# Antibody Fv design against a bacterial ArsR/SmtB family transcription factor

Target: MLNDNAEARDDAADPLDAIELQEMLLVLGDPVRFKIVKGLARLGEANCTRLDLPVSKSTATHHFQVLRNAGVISTRNEGTARLSTLREREMERRFPGFLKAVLQQQD

Starting Fv, with heavy (HC) and light (LC) chains each numbered sequentially: VH: EVQLVESGGGLVQPGGSLRLSCAASGFDFDWYGMSWVRQAPGKGLEWVSLIDKYDITYYADSVKGRFIISRDNSKNTLYLQMNSLRAEDTAVYYCARLEVNYPFSVWGQGTTVTVSS VL: DIQLTQSPSFLSASVGDRVTITCRASQGISSFLAWYQQKPGKAPKLLIYGASNLQSGVPSRFSGSGSGTEFKLTISSLQPEDFATYYCQQTYQVPPITFGQGTRLEIK

Modelled complex:
């Protein structure tokens, strides 16, 4: 009960609560991560193949992990596929208006 | 209670214009994508256009350049401006709410557009 | 664009029968498929999303299965109120959103 595992679970806070806006801008500033986020906004839920990213699968996996660690996406397993979604409501809670302002801009 | 109510349908001549409205209630309108889906008499469902929660718009090839989807979140209302109408645009037009992964969980009852001389 | 083909296009069955409607996609769409019921003069109603998830409020006699390119909607014991046209919809490639051509189910 009062061991390191119990304290670790109590410390499992939402990564979004710890990240500051400046760091979030660096996370989203990478071209591949930005394409991932825009693709997930369009598709709702996707893996690397569905997003058709212009990088190797191993490079894409790294970028998904960076986004996941920052709290931008969540990932679930479905069979052998890993499907990611934007944590849109959590992003809006943490950074009101930010995600919509970024994604409303057409390239 | 979640509701969608379409209006603005009617009879119009080929080449004419018509604006459809869809009034939404019972949910946080600006947190959902919205779509128009049409059905010609005796035919199947055909997707027309959608606008996502980030106001990015998409159109079926058959209407691209002629139809303009828009929304006014302050009025909880979706619009479809239809220009250069053709006989093949004759249909019942439904508005529908998008869910994650794009199924349509909520539909209006439709408004009828007839394009005829 | 992803094309969806339903079979059969028309089906007649008796109350209590088990009915299966098939939807085939022109390419793999994983589990990104939805099923709708439409009664004459009414808007479509969502039955199944994600190939197999039953929408809230839909009777448990409806079920969905399949992945990849072949999907099925099953009604385990047909009821009189199930007379309708049924549509599948892919949600894998957007745009465009595409529907199957429909299956009209009549009760004998």
């Amino acid at each position: 009960m009062l061991n390191d595992n119990a304290e670790a679970r109590d410390d499992a806070a939402d990564p979004l609560d710890a990240i500051e806006l400046q760091e979030m801008l660096l996370v989203l500033g990478d071209p591949v991560r930005f394409k991932i986020v825009k693709g997930l906004a369009r598709l709702g839920e996707a893996n690397c193949t569905r997003l058709d990213l212009p990088v190797s699968k191993s490079t894409a996996t790294h970028h998904f992990q960076v986004l996941r660690n920052a709290g931008v996406i969540s990932t679930r397993n479905e069979g052998t596929a890993r499907l990611s979604t934007l944590r849109e409501r959590e992003m809006e809670r943490r950074f009101p208006g930010f995600l919509k302002a970024v994604l409303q801009q057409q390239d | 209670e979640v509701q969608l109510v379409e209006s603005g349908g009617g009879l119009v001549q080929p080449g004419g214009s018509l604006r459809l409205s869809c009034a939404a209630s019972g949910f946080d309108f600006d947190w959902y994508g919205m779509s128009w889906v049409r059905q010609a008499p005796g035919k199947g469902l055909e997707w027309v256009s959608l606008i996502d929660k980030y106001d990015i718009t998409y159109y079926a090839d058959s209407v691209k350049g002629r139809f303009i989807i828009s929304r006014d979140n302050s009025k909880n209302t979706l619009y479809l401006q239809m220009n250069s109408l053709r006989a093949e645009d004759t249909a019942v037009y439904y508005c529908a709410r998008l869910e994650v992964n794009y199924p349509f969980s909520v539909w209006g009852q439709g408004t009828t557009v007839t394009v005829s001389s | 664009d992803i094309q969806l083909t339903q079979s059969p296009s028309f089906l007649s069955a008796s109350v209590g029968d088990r009915v299966t409607i098939t939807c085939r996609a022109s390419q793999g769409i994983s589990s990104f498929l939805a099923w709708y019921q439409q009664k004459p003069g009414k808007a479509p109603k969502l039955l199944i999303y994600g190939a197999s998830n039953l929408q809230s409020g839909v009777p448990s006699r409806f079920s969905g299965s399949g992945s990849g390119t072949e999907f099925k909607l099953t009604i385990s014991s047909l009821q009189p109120e199930d007379f309708a046209t049924y549509y599948c919809q892919q949600t894998y490639q957007v745009p465009p959103i595409t529907f199957g051509q429909g299956t009209r189910l009549e009760i004998k």

All structures and binding effects here are computed predictions, not measurements.

## Round 1

With HC W31Y/K53L/Y102W and LC V94N, the binder is predicted to hold the target far less firmly. In the starting design, HC Trp31 rests against target Glu88, Arg89 and Glu92, HC Lys53 salt-bridges Glu88, and HC Tyr102 and LC Val94 hydrogen-bond to target Arg42. The variant has no reliable placement, so no single swap can be blamed.

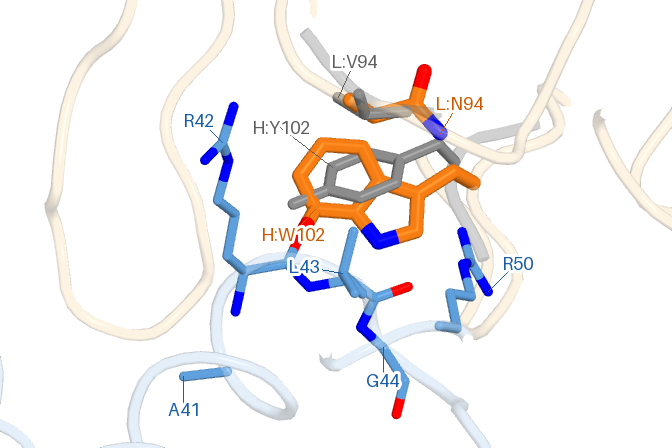
HC Y102W and LC V94N near target Arg42, Leu43 and Arg50, with old side chains gray, new ones orange and target residues blue. In every panel, a dashed line is a polar contact in that particular model; only those that persist from model to model count as bonds in the text.

## Round 2

Judged against the current lead, still the starting design, LC V94T has a predicted hold that is neither firmer nor looser. Position 94 bonds to target Arg42 through its backbone, which similarly shaped threonine preserves. LC Pro95 also comes to touch Arg42, but the lead stands.

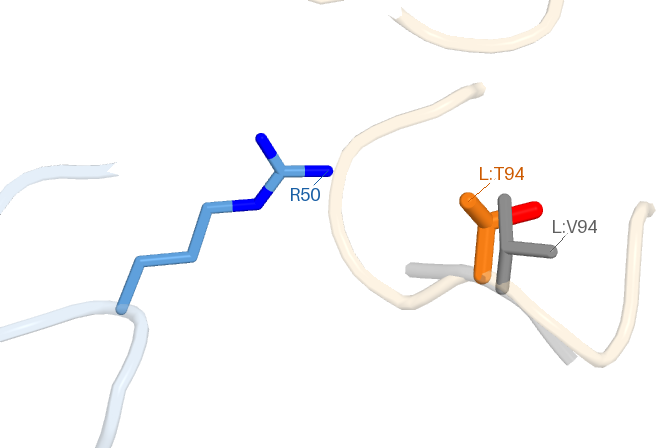
LC V94T with target Arg50.

## Round 3

The HC D52N/V100K/Y102R and LC F32W variant is a keeper, predicted to bind better. HC Asn52, whose amide can donate a hydrogen bond, reaches the backbone of target Ala41, which aspartate only grazed. HC Lys100 meets target Gly44, where valine made no steady contact. LC Trp32 covers target Glu45, Arg50 and Leu83, as phenylalanine did. HC Arg102 loses tyrosine's contacts, and HC Ile56 shifts from target Gln104 to Leu103. All four swaps carry forward, their individual contributions unresolved.

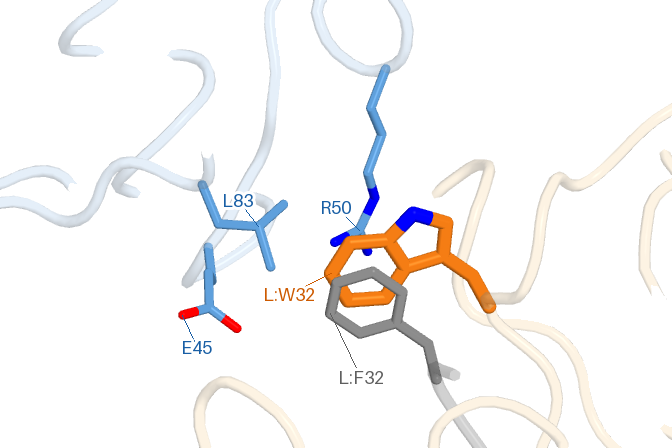
LC F32W with target Glu45, Arg50 and Leu83.

## Round 4

With HC I56Q, predicted binding comes out about equal to the current lead's. Glutamine trades packing against target Leu103 for a hydrogen bond to its backbone. Elsewhere, the HC Asp28 salt bridge to target Arg89 and the HC Tyr54 backbone bond to target Gln104 disappear. Gains and losses may cancel, and Ile56 stays.

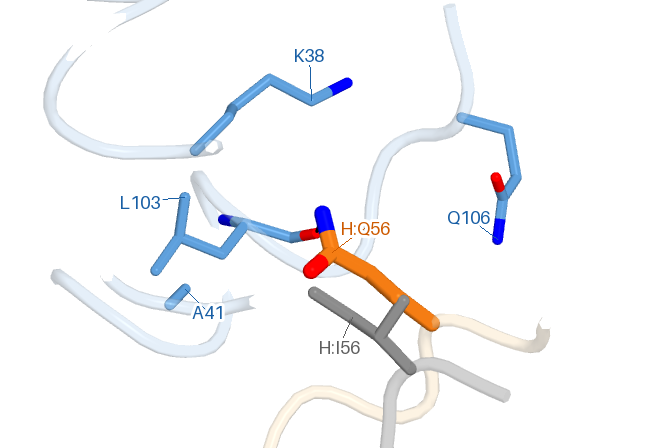
HC I56Q with target Lys38, Ala41, Leu103 and Gln106.

## Round 5

Set against the current lead, HC N52G is indistinguishable in predicted binding. Glycine gives up the hydrogen bond to the backbone of target Ala41, suggesting that this bond contributes little. Asn52 stays.

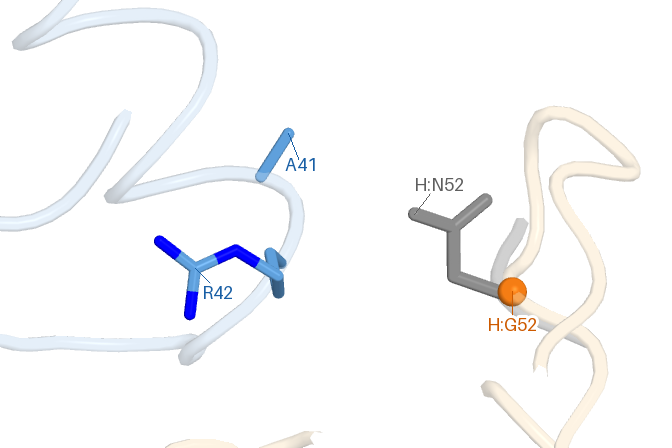
HC N52G with target Ala41 and Arg42.

## Round 6

In a word, the prediction for HC K53H is better. Histidine loses lysine's salt bridge to target Glu88 and only brushes that residue and target Lys100. Meanwhile, HC Lys100 gains a hydrogen bond to the backbone of target Leu86. It also pairs with Glu88 in this variant, so a second positive charge at 53 may be unnecessary. His53 joins the lead.

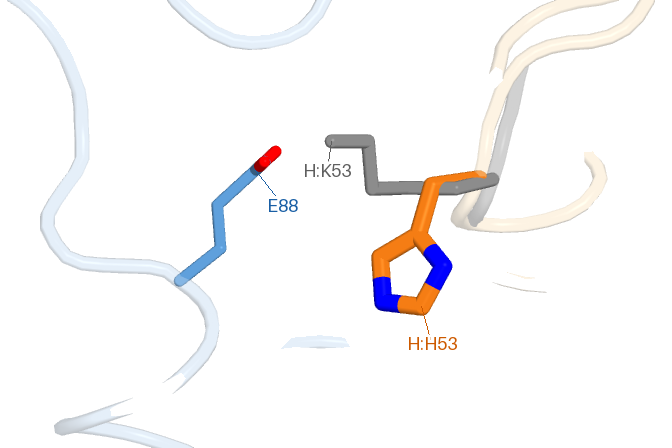
HC K53H with target Glu88.

## Round 7

With HC Y54E/D55Y/I56F/K100D, the modelled hold is far less firm. No dependable pose emerges. In the lead, HC Tyr54 lies against target Ala41, Leu86, Glu88, Leu99, Lys100 and Leu103, with HC Ile56 also on Leu103 and HC Asp55 making only slight contact. Replacing both Glu88 partners, HC Tyr54 and HC Lys100, with acids plausibly causes repulsion, though neither swap is isolated.

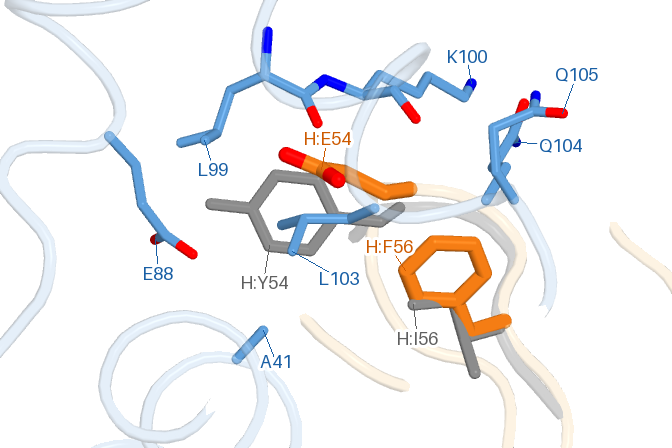
HC Y54E/I56F laid onto the earlier design's pose, with target Ala41, Glu88, Leu99, Lys100 and Leu103.

## Round 8

Against the current lead, HC D28Q/N52D/Y58P has a far looser predicted hold. The model cannot place it with confidence. The swaps remove the charge that pairs with target Arg89, the donor to target Ala41 and the ring against target Arg42. Proline may also distort the binder's backbone. Asp52 was tolerated in the starting design, making the other two likelier causes.

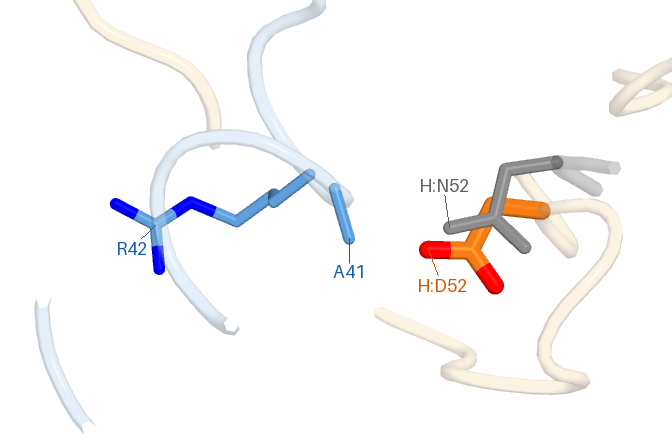
HC N52D with target Ala41 and Arg42.

## Round 9

HC Y54Q is one to drop, with far worse predicted binding. This swap alone leaves no credible pose. Tyrosine hydrogen-bonds to target Glu88 while covering the nonpolar side chains of target Ala41, Leu86, Leu99 and Leu103. Glutamine can form hydrogen bonds too, but probably cannot replace the ring's broad packing.

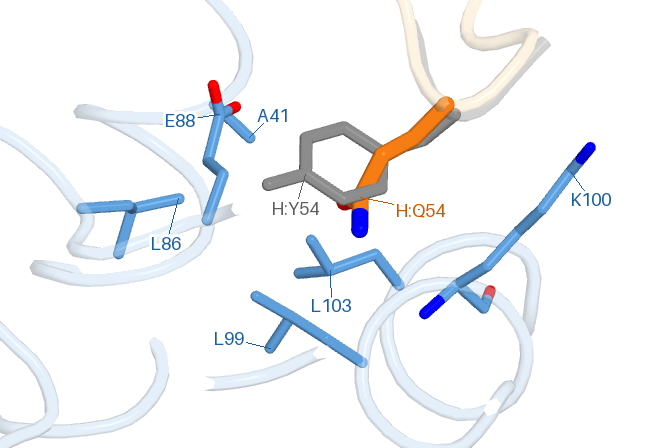
HC Y54Q laid onto the earlier design's pose, with target Ala41, Leu86, Glu88, Leu99, Lys100 and Leu103.

## Round 10

With HC D28A, predicted binding comes out weaker than the current lead's. Aspartate salt-bridges target Arg89, whereas short, uncharged alanine makes no lasting contact. The charge pair appears useful, so Asp28 stays.

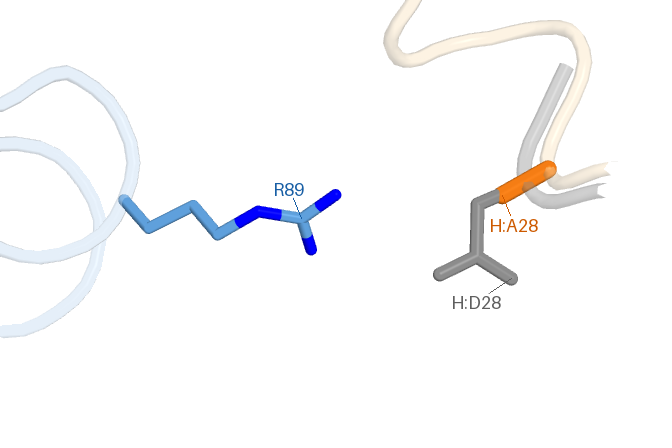
HC D28A with target Arg89.

## Round 11

Set against the current lead, HC D55G with LC W32F/V94I is inferior in predicted binding. LC Phe32 keeps target Arg50 but loses Glu45 and Leu83. HC Gly55 sheds only faint contacts, and LC Ile94 keeps valine's. HC His53 gains a bond to target Glu88, while HC Asn52 and Tyr54 lose target Ala41 and Leu86, respectively. The smaller ring may contribute, although Phe32 reached all three partners in the starting design.

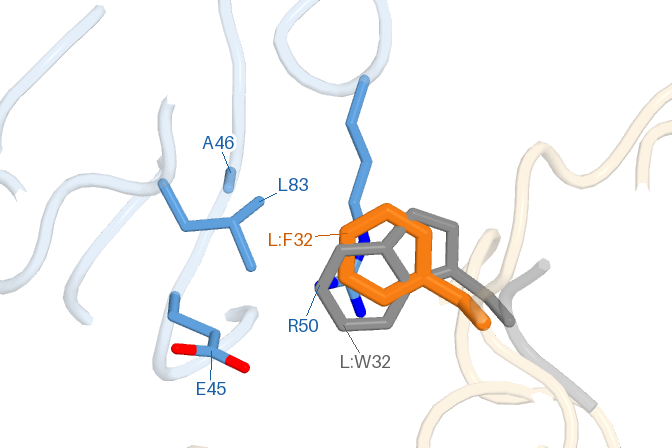
LC W32F with target Glu45, Ala46, Arg50 and Leu83.

## Round 12

The prediction for HC Y54N/K100T and LC T91K sums up as much worse. No trustworthy pose remains. The swaps remove the HC Tyr54 ring and the HC Lys100 salt bridge to target Glu88, and put a positive charge where the LC backbone meets target Arg50. Given round 9, losing the ring could be enough.

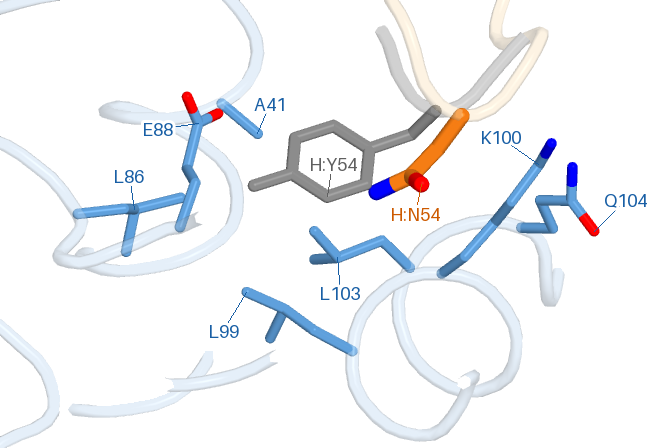
HC Y54N laid onto the earlier design's pose, with target Ala41, Leu86, Glu88, Leu99, Lys100 and Leu103.

## Round 13

With HC H53I and LC T91V/V94I, the binder is predicted to hold the target more firmly. HC Ile53 packs against target Glu88, which histidine only skimmed. LC Val91 and Ile94 keep their backbone bonds to target Arg50 and Arg42, and Ile94 still touches Leu43. HC Arg102 now bonds to the backbone of target Ala41 and Arg42, and HC Asn101 meets target Glu45, while HC Tyr54 and Lys100 lose target Leu86. The gain may reflect a better overall seating. All three swaps enter the lead.

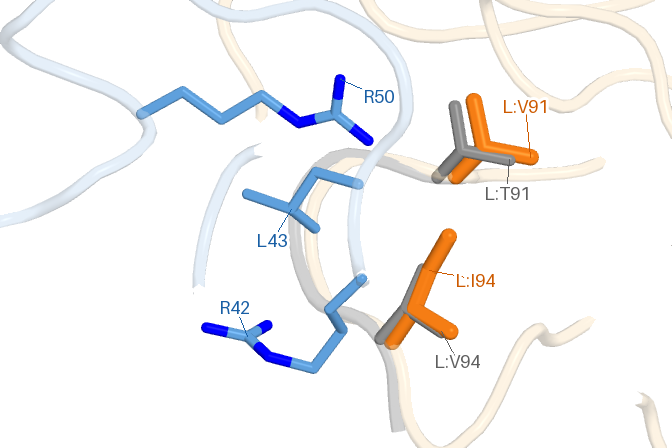
LC T91V/V94I with target Arg42, Leu43 and Arg50.

## Round 14

Against the current lead, HC Y58Q/K100T with LC W32R/I94V has a far looser computed hold. The pose shifts. HC Thr100 loses target Gly44, Glu45, Thr85 and Glu88, while HC Gln58 and LC Val94 scarcely reach target Arg42 and Leu43. LC Arg32 salt-bridges target Glu45 but lacks tryptophan's broad packing. HC Asp28 and Asp55 also lose their salt bridges, and new contacts around target Lys100 apparently cannot compensate.

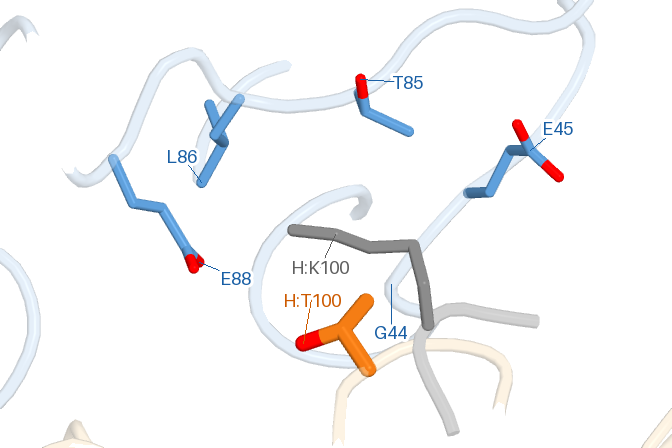
HC K100T with target Gly44, Glu45, Thr85, Leu86 and Glu88.

## Round 15

The HC I56V/N101P/S105D variant is a drop, predicted to bind far worse. HC Val56 touches target Gln106 instead of Leu103, HC Pro101 largely loses target Glu45, and HC position 105 has no steady contact either way. These modest changes do not explain so large a decline, though proline may strain CDR-H3.

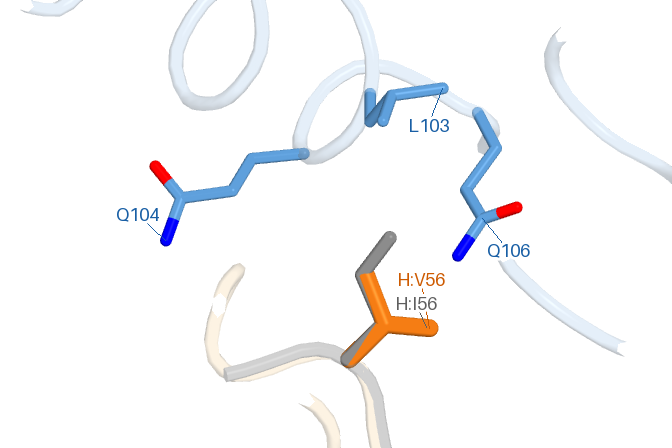
HC I56V with target Leu103, Gln104 and Gln106.

## The best design and what the target wants

The round 13 design is best overall, with a confidently modelled interface and far better predicted binding than the start. It carries HC D52N/K53I/V100K/Y102R and LC F32W/T91V/V94I.

Final sequence: VH: EVQLVESGGGLVQPGGSLRLSCAASGFDFDWYGMSWVRQAPGKGLEWVSLINIYDITYYADSVKGRFIISRDNSKNTLYLQMNSLRAEDTAVYYCARLEKNRPFSVWGQGTTVTVSS VL: DIQLTQSPSFLSASVGDRVTITCRASQGISSWLAWYQQKPGKAPKLLIYGASNLQSGVPSRFSGSGSGTEFKLTISSLQPEDFATYYCQQVYQIPPITFGQGTRLEIK

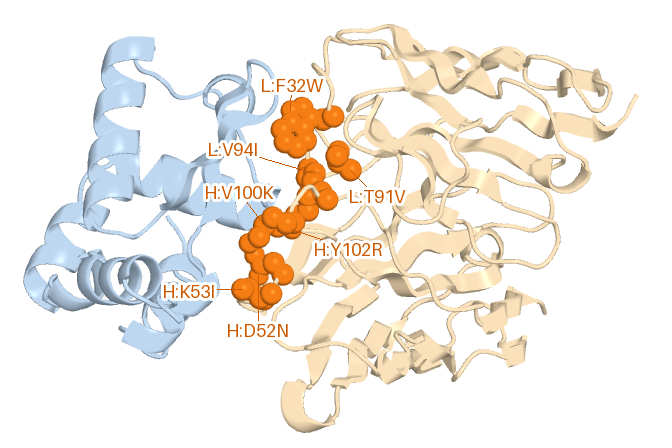
The whole final complex, with the target pale blue, the binder pale orange and side chains that differ from the start as orange spheres.

The predictions most clearly favor tyrosine at HC 54, covering target Ala41, Leu99 and Leu103, and an acid at HC 28, facing target Arg89. They also prefer histidine to lysine at HC 53 once HC Lys100 is there to pair with target Glu88, and the best design has isoleucine in that spot.

Support is less direct for a long, positive side chain at HC 100 and for large rings at HC 31, HC 58 and LC 32, which lie against target Glu88 to Glu92, Arg42, and Glu45 to Arg50, respectively. HC Arg102 supplies donors to the target backbone. LC 91, 92 and 94 bond to target Arg50 and Arg42 through their own backbones, with compact branched side chains suiting 91 and 94. HC 52 tolerates glycine, and HC 56 tolerates glutamine.

The predictions disfavor replacing HC Tyr54 with a nonaromatic polar residue or trimming HC Asp28 to alanine. On evidence from combined swaps only, they also argue against removing the positive charge at HC 100 and against proline at HC 58 or 101.